# Nanobody variants against PqqD

The target is coenzyme PQQ synthesis protein D (PqqD) from Bacillales.

Target sequence: MIRRKKNLLEMVPVLKDNLKIDHENQRLIVPRTNLIERFSVRFLKQPSERKIQLDDLGFFVIRHIDGKSTVLELANVVETKLGDKASPVLERLVTFLSILESYDWLKWKEK

Starting nanobody, numbered sequentially along the chain: EVQLVESGGGLVKPGGSLRLSCAASGFSVSSRIMAWFRQAPGKEREFVSAITARGRTFYADSVKGRFTISRDNAKNSLYLQMNSLRAEDTAVYYCAAPANDINNPEFAYWGQGTLVTVSS

The two are predicted to dock like this:
Amino acid sequence: MIRRKKNLLEMVPVLKDNLKIDHENQRLIVPRTNLIERFSVRFLKQPSERKIQLDDLGFFVIRHIDGKSTVLELANVVETKLGDKASPVLERLVTFLSILESYDWLKWKEK
Amino acid sequence: EVQLVESGGGLVKPGGSLRLSCAASGFSVSSRIMAWFRQAPGKEREFVSAITARGRTFYADSVKGRFTISRDNAKNSLYLQMNSLRAEDTAVYYCAAPANDINNPEFAYWGQGTLVTVSS
């Protein structure tokens, strides 16, 4: 039986548990935790956390990733709250979320 | 330099099939989301399908079940298999990729397009 793939719009984005949100500075805080990164912290004196500056739109999206809303529901929230400033909402949102996924900062679950 | 080059368009009868290709250079097709868009004459460009870096796919409702997006990492290429073609699928089809910029997450790179005509 061939399993039908769900449309990404129906999937729920979930931020990885090890991320922290710095609300004061609008930053995503990403710890260095894999073996190569831990080597660079210990022996190359890299900071133990990466601080990723987000603009207002990116931070708005990050704040609204609640682990319960689908991509489509999140797009509707962004469009309602930000209107033309976020247009085209769905393309930008999907691209933003896929960038987070490519960095391994985000995973997907089925609703 | 990032370049995307589409090919495989042509004239096909309703109900027919066509496979589009997009050769990418300057980045790996597996490093970011890749997408197909289309634009019919006199209409706005519309989303068709996308595949994420990790291989998740999504489709516009109008093509779901008829079109299949895929990629070949060894050839650094993106594909769109189009089946059960209809006249309303007539359009110029574009391959697109974003810049890798979390604060500017829009599709920045576009090919020149390949024309698909579905006509009797």
């Amino acid at each position: 039986m061939i399993r039908r793939k769900k449309n990404l719009l129906e999937m729920v984005p979930v931020l990885k548990d090890n991320l922290k949100i710095d609300h004061e500075n609008q930053r995503l805080i990403v710890p260095r935790t894999n073996l190569i990164e831990r080597f660079s912290v210990r022996f190359l004196k890299q900071p133990s956390e990466r601080k990723i500056q987000l603009d207002d739109l990116g931070f708005f999206v990050i704040r609204h990733i609640d682990g319960k809303s689908t991509v489509l529901e999140l797009a509707n929230v962004v469009e309602t709250k930000l209107g033309d400033k976020a247009s085209p909402v769905l393309e930008r949102l999907v691209t933003f979320l896929s960038i987070l996924e490519s960095y391994d900062w985000l995973k997907w679950k089925e609703k | 330099e990032v370049q995307l080059v589409e090919s495989g368009g042509g004239l096909v009868k309703p109900g027919g099939s066509l496979r589009l290709s997009c050769a990418a250079s300057g980045f790996s097709v597996s490093s970011r989301i890749m997408a197909w868009f289309r634009q019919a004459p006199g209409k706005e460009r519309e989303f068709v399908s996308a595949i994420t870096a990790r291989g998740r796919t999504f489709y516009a409702d109008s093509v779901k079940g008829r079109f299949t997006i895929s990629r070949d990492n060894a050839k650094n290429s993106l594909y769109l298999q189009m089946n059960s073609l209809r006249a309303e699928d007539t359009a110029v089809y574009y391959c697109a990729a974003p810049a890798n910029d979390i604060n500017n997450p829009e599709f920045a790179y576009w090919g020149q397009g390949t024309l698909v005509t579905v006509s009797s």

All structures and outcomes here are computed, and none is confirmed by experiment.

## Arg56 to Ile

With the starting design as the baseline, Arg56 to Ile in the binder's CDR2 raises predicted affinity. Arginine rests against target Trp108 alone, whereas isoleucine also reaches target Leu8 and Met11. This nonpolar patch probably suits a branched hydrocarbon better than a charged side chain. Nearby, the backbones of binder Ala53 and Arg54 gain hydrogen bonds to target Glu101. This variant becomes the baseline.

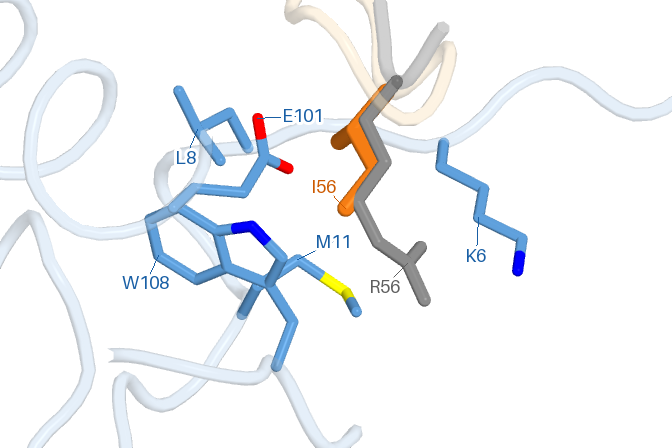
Arg56 to Ile beside target Leu8, Met11, Glu101 and Trp108, with the old side chain gray, the new one orange and target residues blue. Dashes in these pictures mark polar contacts in a single prediction; the description keeps to bonds found in a majority of the models.

## Thr52 to His and Ile102 to Phe

For binder Thr52 to His with Ile102 to Phe, predicted binding drops sharply. In the baseline, Thr52 hydrogen-bonds to target Glu101, while Ile102 in CDR3 nestles among target Leu54, Phe96, Ile99, Leu100 and Trp105. The variant cannot be placed reliably on the target. Either larger ring might crowd its site, and neither is kept.

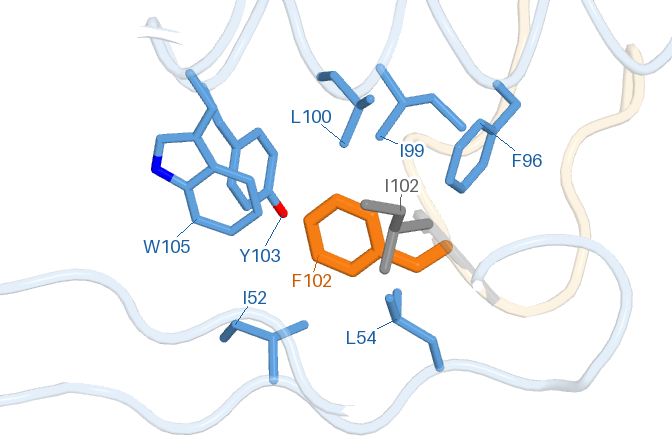
Ile102 to Phe among target Leu54, Phe96, Ile99, Leu100 and Trp105.

## Asp101 to Lys

With Asp101 to Lys installed in CDR3, the nanobody is predicted to be an inferior binder. Aspartate only grazes target Ile99 and Tyr103, and lysine grazes just Ile99. Binder Arg54 loses its backbone hydrogen bond to target Glu101, but the contacts at the swapped position explain little. The baseline stands.

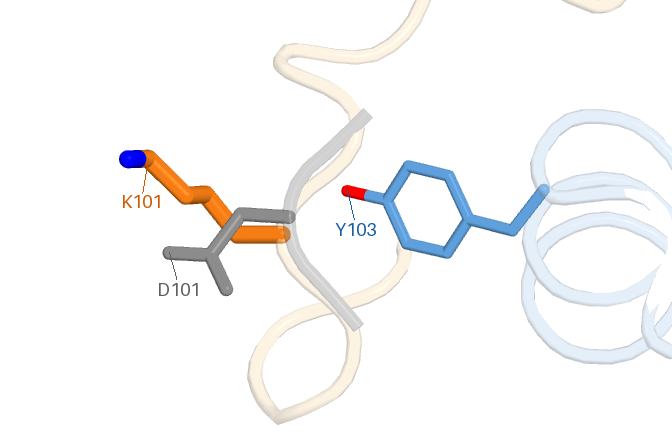
Asp101 to Lys near target Tyr103.

## Asn100 to Phe

Asn100 to Phe in the binder's CDR3 is expected to lower affinity. Asparagine lies against target Ile99, hydrogen-bonds to target Ser102 and makes a backbone hydrogen bond to target Tyr103. Phenylalanine touches the first two but makes neither bond, and its extra nonpolar surface apparently fails to compensate. The swap is dropped.

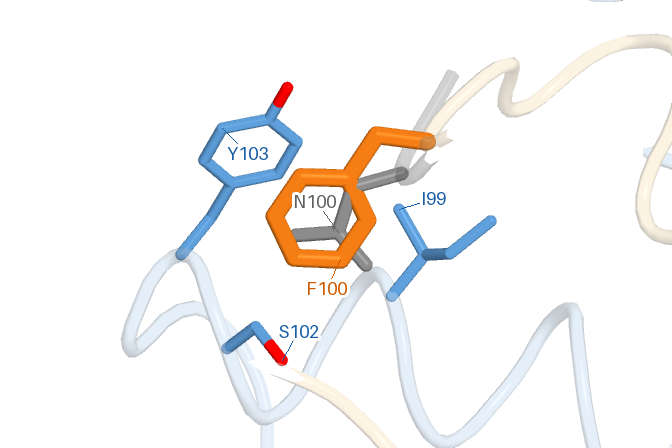
Asn100 to Phe beside target Ile99, Ser102 and Tyr103.

## Asn100 to Gln and Glu106 to Tyr

Under Asn100 to Gln and Glu106 to Tyr, both in CDR3, modelled affinity goes up. Glutamine retains only the hydrogen bond to target Ser102. Glutamate scarcely reaches target Arg92 and Thr95, whereas tyrosine both lies against that arginine and hydrogen-bonds to it. A ring bearing a hydroxyl is a plausible partner for the flat guanidinium group, though the pairing prevents crediting either swap alone. Both join the baseline.

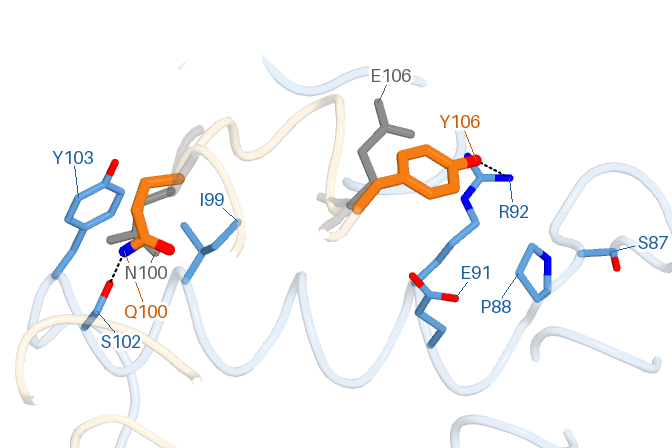
Asn100 to Gln and Glu106 to Tyr with target Glu91, Arg92, Ile99, Ser102 and Tyr103.

## Ile56 to Asp and Tyr106 to Glu

Against the baseline, binder Ile56 to Asp with Tyr106 to Glu greatly lowers predicted affinity. Aspartate gives up the packing against target Leu8 and Trp108 and brings a negative charge close to target Glu101. Glutamate forfeits the tyrosine's hold on target Arg92, and CDR2 loses backbone hydrogen bonds to target Glu101 and Leu8. Repulsion and lost packing may both contribute. Neither swap is retained.

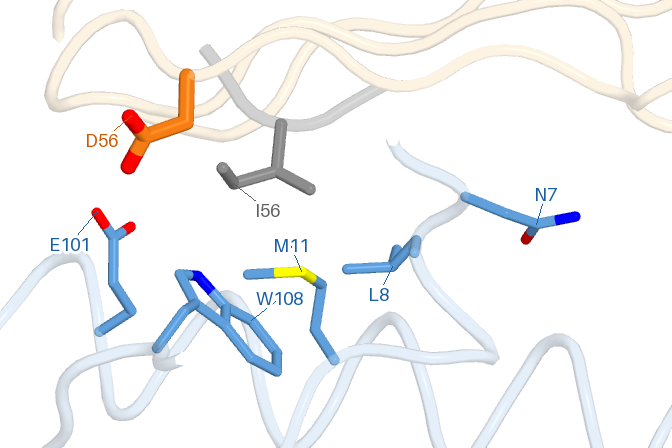
Ile56 to Asp beside target Leu8, Met11, Glu101 and Trp108.

## Asn103 to Arg and Tyr106 to Asp

For Asn103 to Arg with Tyr106 to Asp in CDR3, computed binding falls steeply. The baseline asparagine hydrogen-bonds to the backbone of target Gln53 and Asp55, a geometry the longer arginine may not match. Aspartate could in principle pair with target Arg92, but it lacks the tyrosine's ring and reach. No dependable complex emerges to test either idea, and the baseline is unchanged.

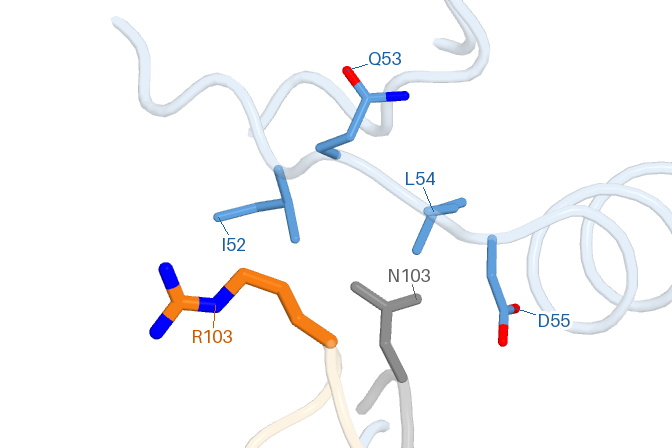
Asn103 to Arg beside target Ile52, Gln53, Leu54 and Asp55.

## Asp101 to Met and Ile102 to Val

With Asp101 to Met and Ile102 to Val installed, the nanobody is predicted to be a far poorer binder. The aspartate is peripheral, but the isoleucine sits against target Leu54, Phe96 and Ile99. Valine, one carbon smaller, may underfill that site. However, the variant's placement is uncertain and methionine could share the blame. Both are discarded.

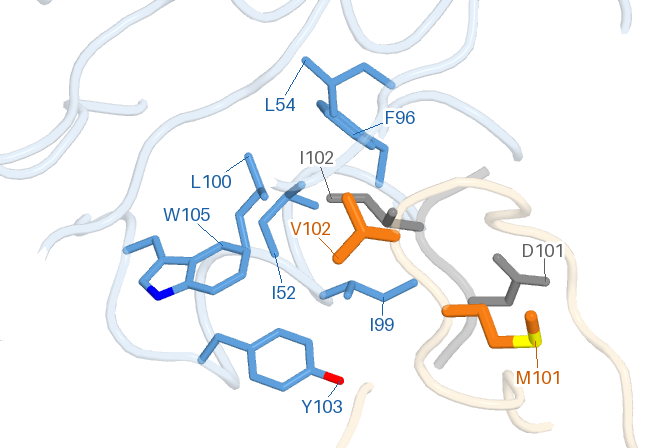
Asp101 to Met and Ile102 to Val with target Leu54, Phe96, Ile99 and Tyr103.

## Asp101 to Val

Asp101 to Val in the binder is expected to lower affinity. Both side chains merely brush target Ile99, and binder Pro105 loses contact with target Arg92. Since lysine also does worse here, aspartate may support the shape of CDR3, although the contacts do not establish this. Aspartate stays.

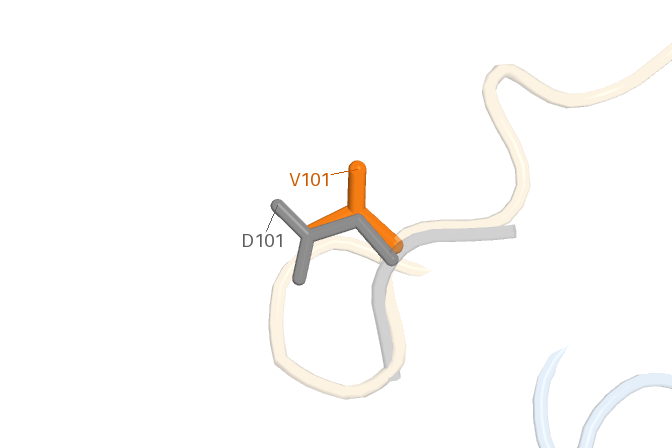
Asp101 to Val, with no target residue close enough to draw.

## Ala53 to His and Ile56 to Arg

Under Ala53 to His and Ile56 to Arg in CDR2, predicted affinity goes far down. Histidine touches target Glu101 and Ser102, while arginine trades contact with target Leu8 for a salt bridge to the same glutamate. Meanwhile, binder positions 52, 53 and 54 all lose hydrogen bonds to target Glu101. The salt bridge seems a poor exchange for that network, and the baseline remains.

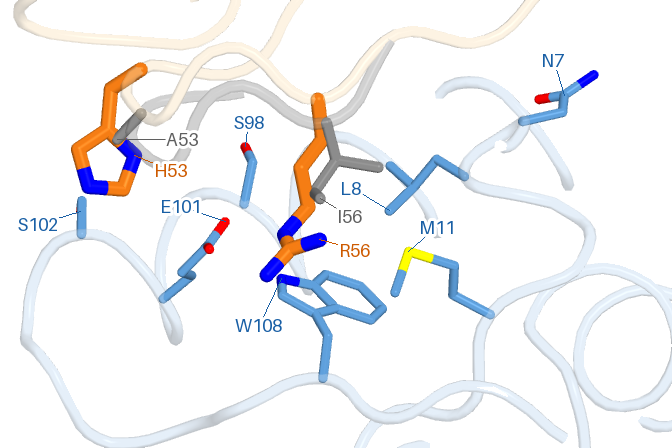
Ala53 to His and Ile56 to Arg with target Leu8, Met11, Glu101, Ser102 and Trp108.

## Ile56 to Trp and Ile102 to Asn

Relative to the baseline, binder Ile56 to Trp with Ile102 to Asn sharply lowers modelled affinity. Tryptophan may be too large for the space by target Leu8 and Trp108, and asparagine would put a polar amide against target Leu54, Phe96 and Ile99. Without a trustworthy bound arrangement, both explanations remain conjecture. Neither swap carries forward.

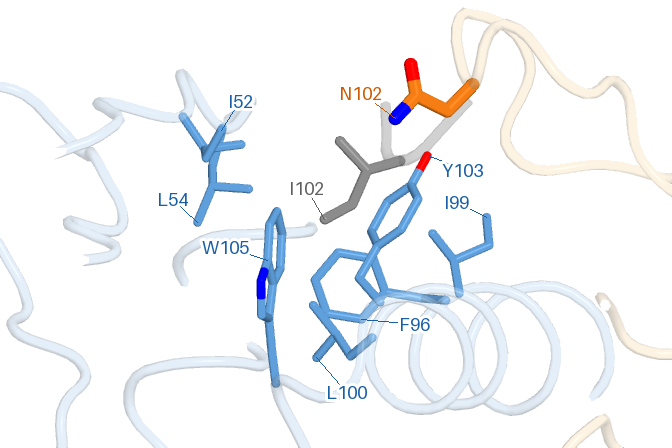
Ile102 to Asn, laid onto the baseline's pose, among target Leu54, Phe96, Ile99 and Trp105.

## Phe58 to Leu and Gln100 to Leu

For binder Phe58 to Leu with Gln100 to Leu, predicted binding goes up. In CDR2, Leu58 keeps the phenylalanine's contact with target Leu9 but loses target Leu90. In CDR3, Leu100 exchanges the glutamine's hydrogen bond for packing against target Ile99 and Ser102, plus a backbone hydrogen bond to target Tyr103. Binder Ser31 also gains a backbone hydrogen bond to target Ser102, and binder Ile56 regains target Met11. Better nonpolar fit is a plausible cause, though neither swap is isolated. Both enter the baseline.

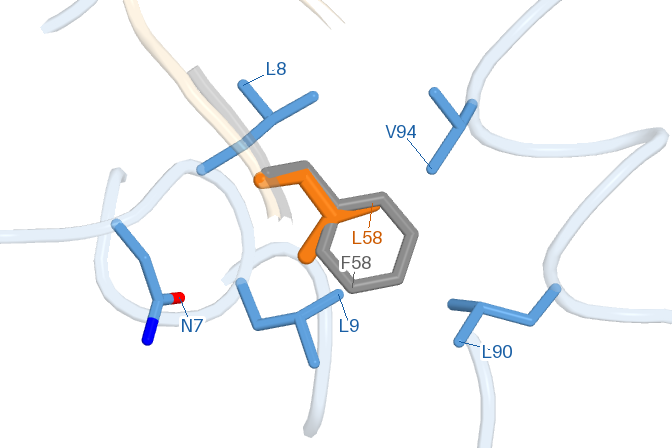
Phe58 to Leu near target Leu8, Leu9, Leu90 and Val94.

## Leu100 to Tyr

With Leu100 to Tyr installed, the nanobody is expected to be a much weaker binder. Tyrosine still touches target Ser102 but loses target Ile99 and the backbone bond to target Tyr103. Binder Ser31, Thr52 and Ala53 lose their hydrogen bonds too, although binder Arg54 gains a salt bridge to target Glu101. Together with the phenylalanine result, this suggests that aromatic rings fit badly here. Leucine stays.

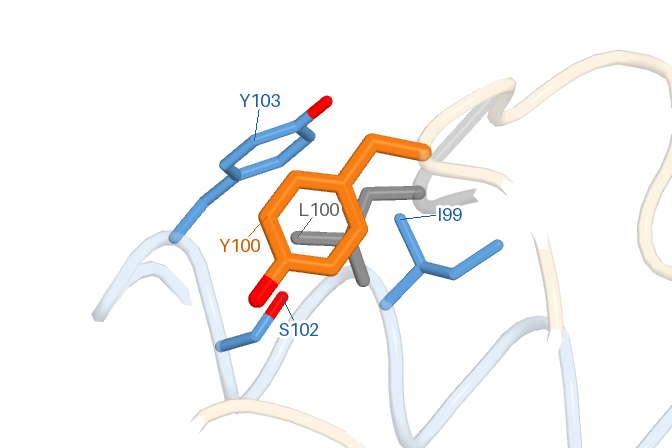
Leu100 to Tyr beside target Ile99, Ser102 and Tyr103.

## Arg32 to His and Phe107 to Lys

Arg32 to His with Phe107 to Lys in the binder is expected to reduce affinity greatly. Arg32 in CDR1 only skims target Ser102, while Phe107 in CDR3 leans on target Glu91. Lysine might seem a natural partner for that glutamate, yet the variant finds no well-defined position on the target. The ring may help support CDR3, but the contacts leave the cause open. The baseline holds.

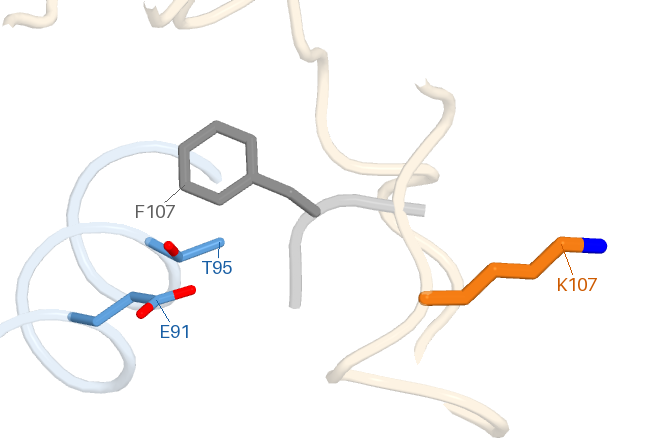
Phe107 to Lys, laid onto the baseline's pose, near target Glu91 and Thr95.

## Leu100 to Asn and Phe107 to Gln

Under binder Leu100 to Asn and Phe107 to Gln, computed affinity falls a long way. The swaps replace nonpolar side chains lying against target Ile99, Ser102 and Glu91 with amides, and the resulting complex is too uncertain to read. Earlier baselines dock with asparagine at position 100, so suspicion falls on losing binder Phe107, though this is unproven. Both swaps are dropped.

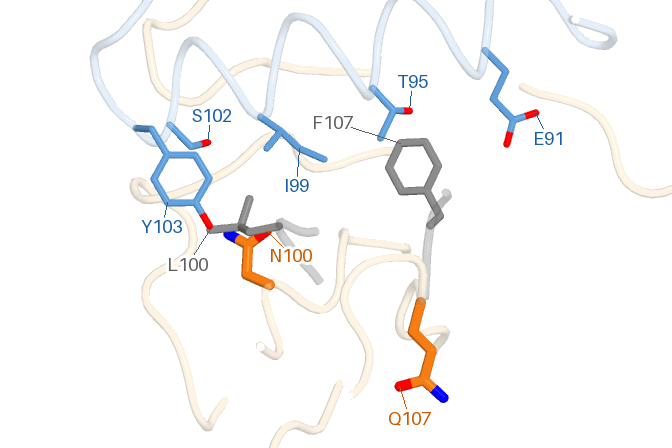
Leu100 to Asn and Phe107 to Gln, laid onto the baseline's pose, with target Glu91, Thr95, Ile99, Ser102 and Tyr103.

## Arg54 to His and Pro105 to Asn

Compared with the baseline, binder Arg54 to His with Pro105 to Asn strongly lowers predicted affinity. Histidine hydrogen-bonds to target Glu101 but loses the arginine's salt bridge to target Asp104. Asparagine keeps target Phe96 and bonds to target Arg92, yet loses the proline's contact with target Thr95. Binder Thr52 and Ala53 also lose their bonds to target Glu101. Loss of either the positive charge or the proline's rigidity could be responsible, and neither swap is kept.

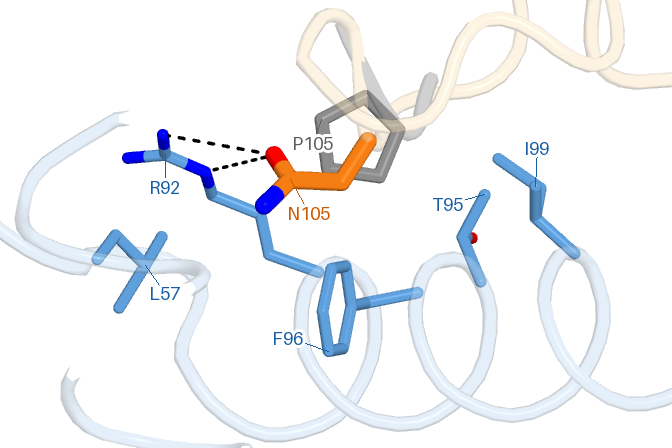
Pro105 to Asn near target Arg92, Thr95, Phe96 and Ile99.

## The resulting design

The best design carries Arg56 to Ile, Phe58 to Leu, Asn100 to Leu and Glu106 to Tyr. It is predicted to bind far better than the start, with a confidently modelled interface.

Final sequence: EVQLVESGGGLVKPGGSLRLSCAASGFSVSSRIMAWFRQAPGKEREFVSAITARGITLYADSVKGRFTISRDNAKNSLYLQMNSLRAEDTAVYYCAAPALDINNPYFAYWGQGTLVTVSS

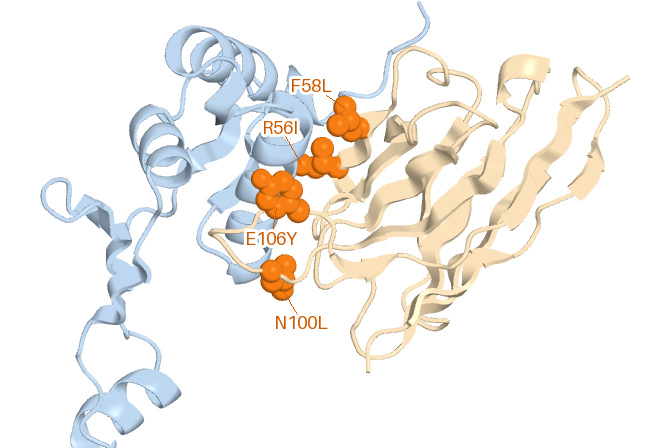
The whole final complex, with the target pale blue, the binder pale orange and side chains that differ from the start as orange spheres.

## What PqqD wants from a binder

In CDR2, the predictions favor a branched nonpolar side chain at position 56, facing target Leu8, Met11 and Trp108. This is the only gain traced to a single swap. They also favor keeping binder Thr52, Ala53 and Arg54 hydrogen-bonded to target Glu101, with the arginine bridging to target Asp104. Leucine serves at binder position 58, though its own contribution is unknown.

In CDR3, the favored set is Leu100 against target Ile99, Ile102 in the hydrophobic site around target Phe96, Asn103 on the target backbone and Tyr106 against target Arg92, with binder Asp101, Pro105 and Phe107 retained. Much of this rests on paired swaps.

The predictions argue against charge at binder position 56, aromatic rings at 100, and lysine or valine at 101. They also disfavor variants that gain a salt bridge while giving up the hydrogen bonds around target Glu101.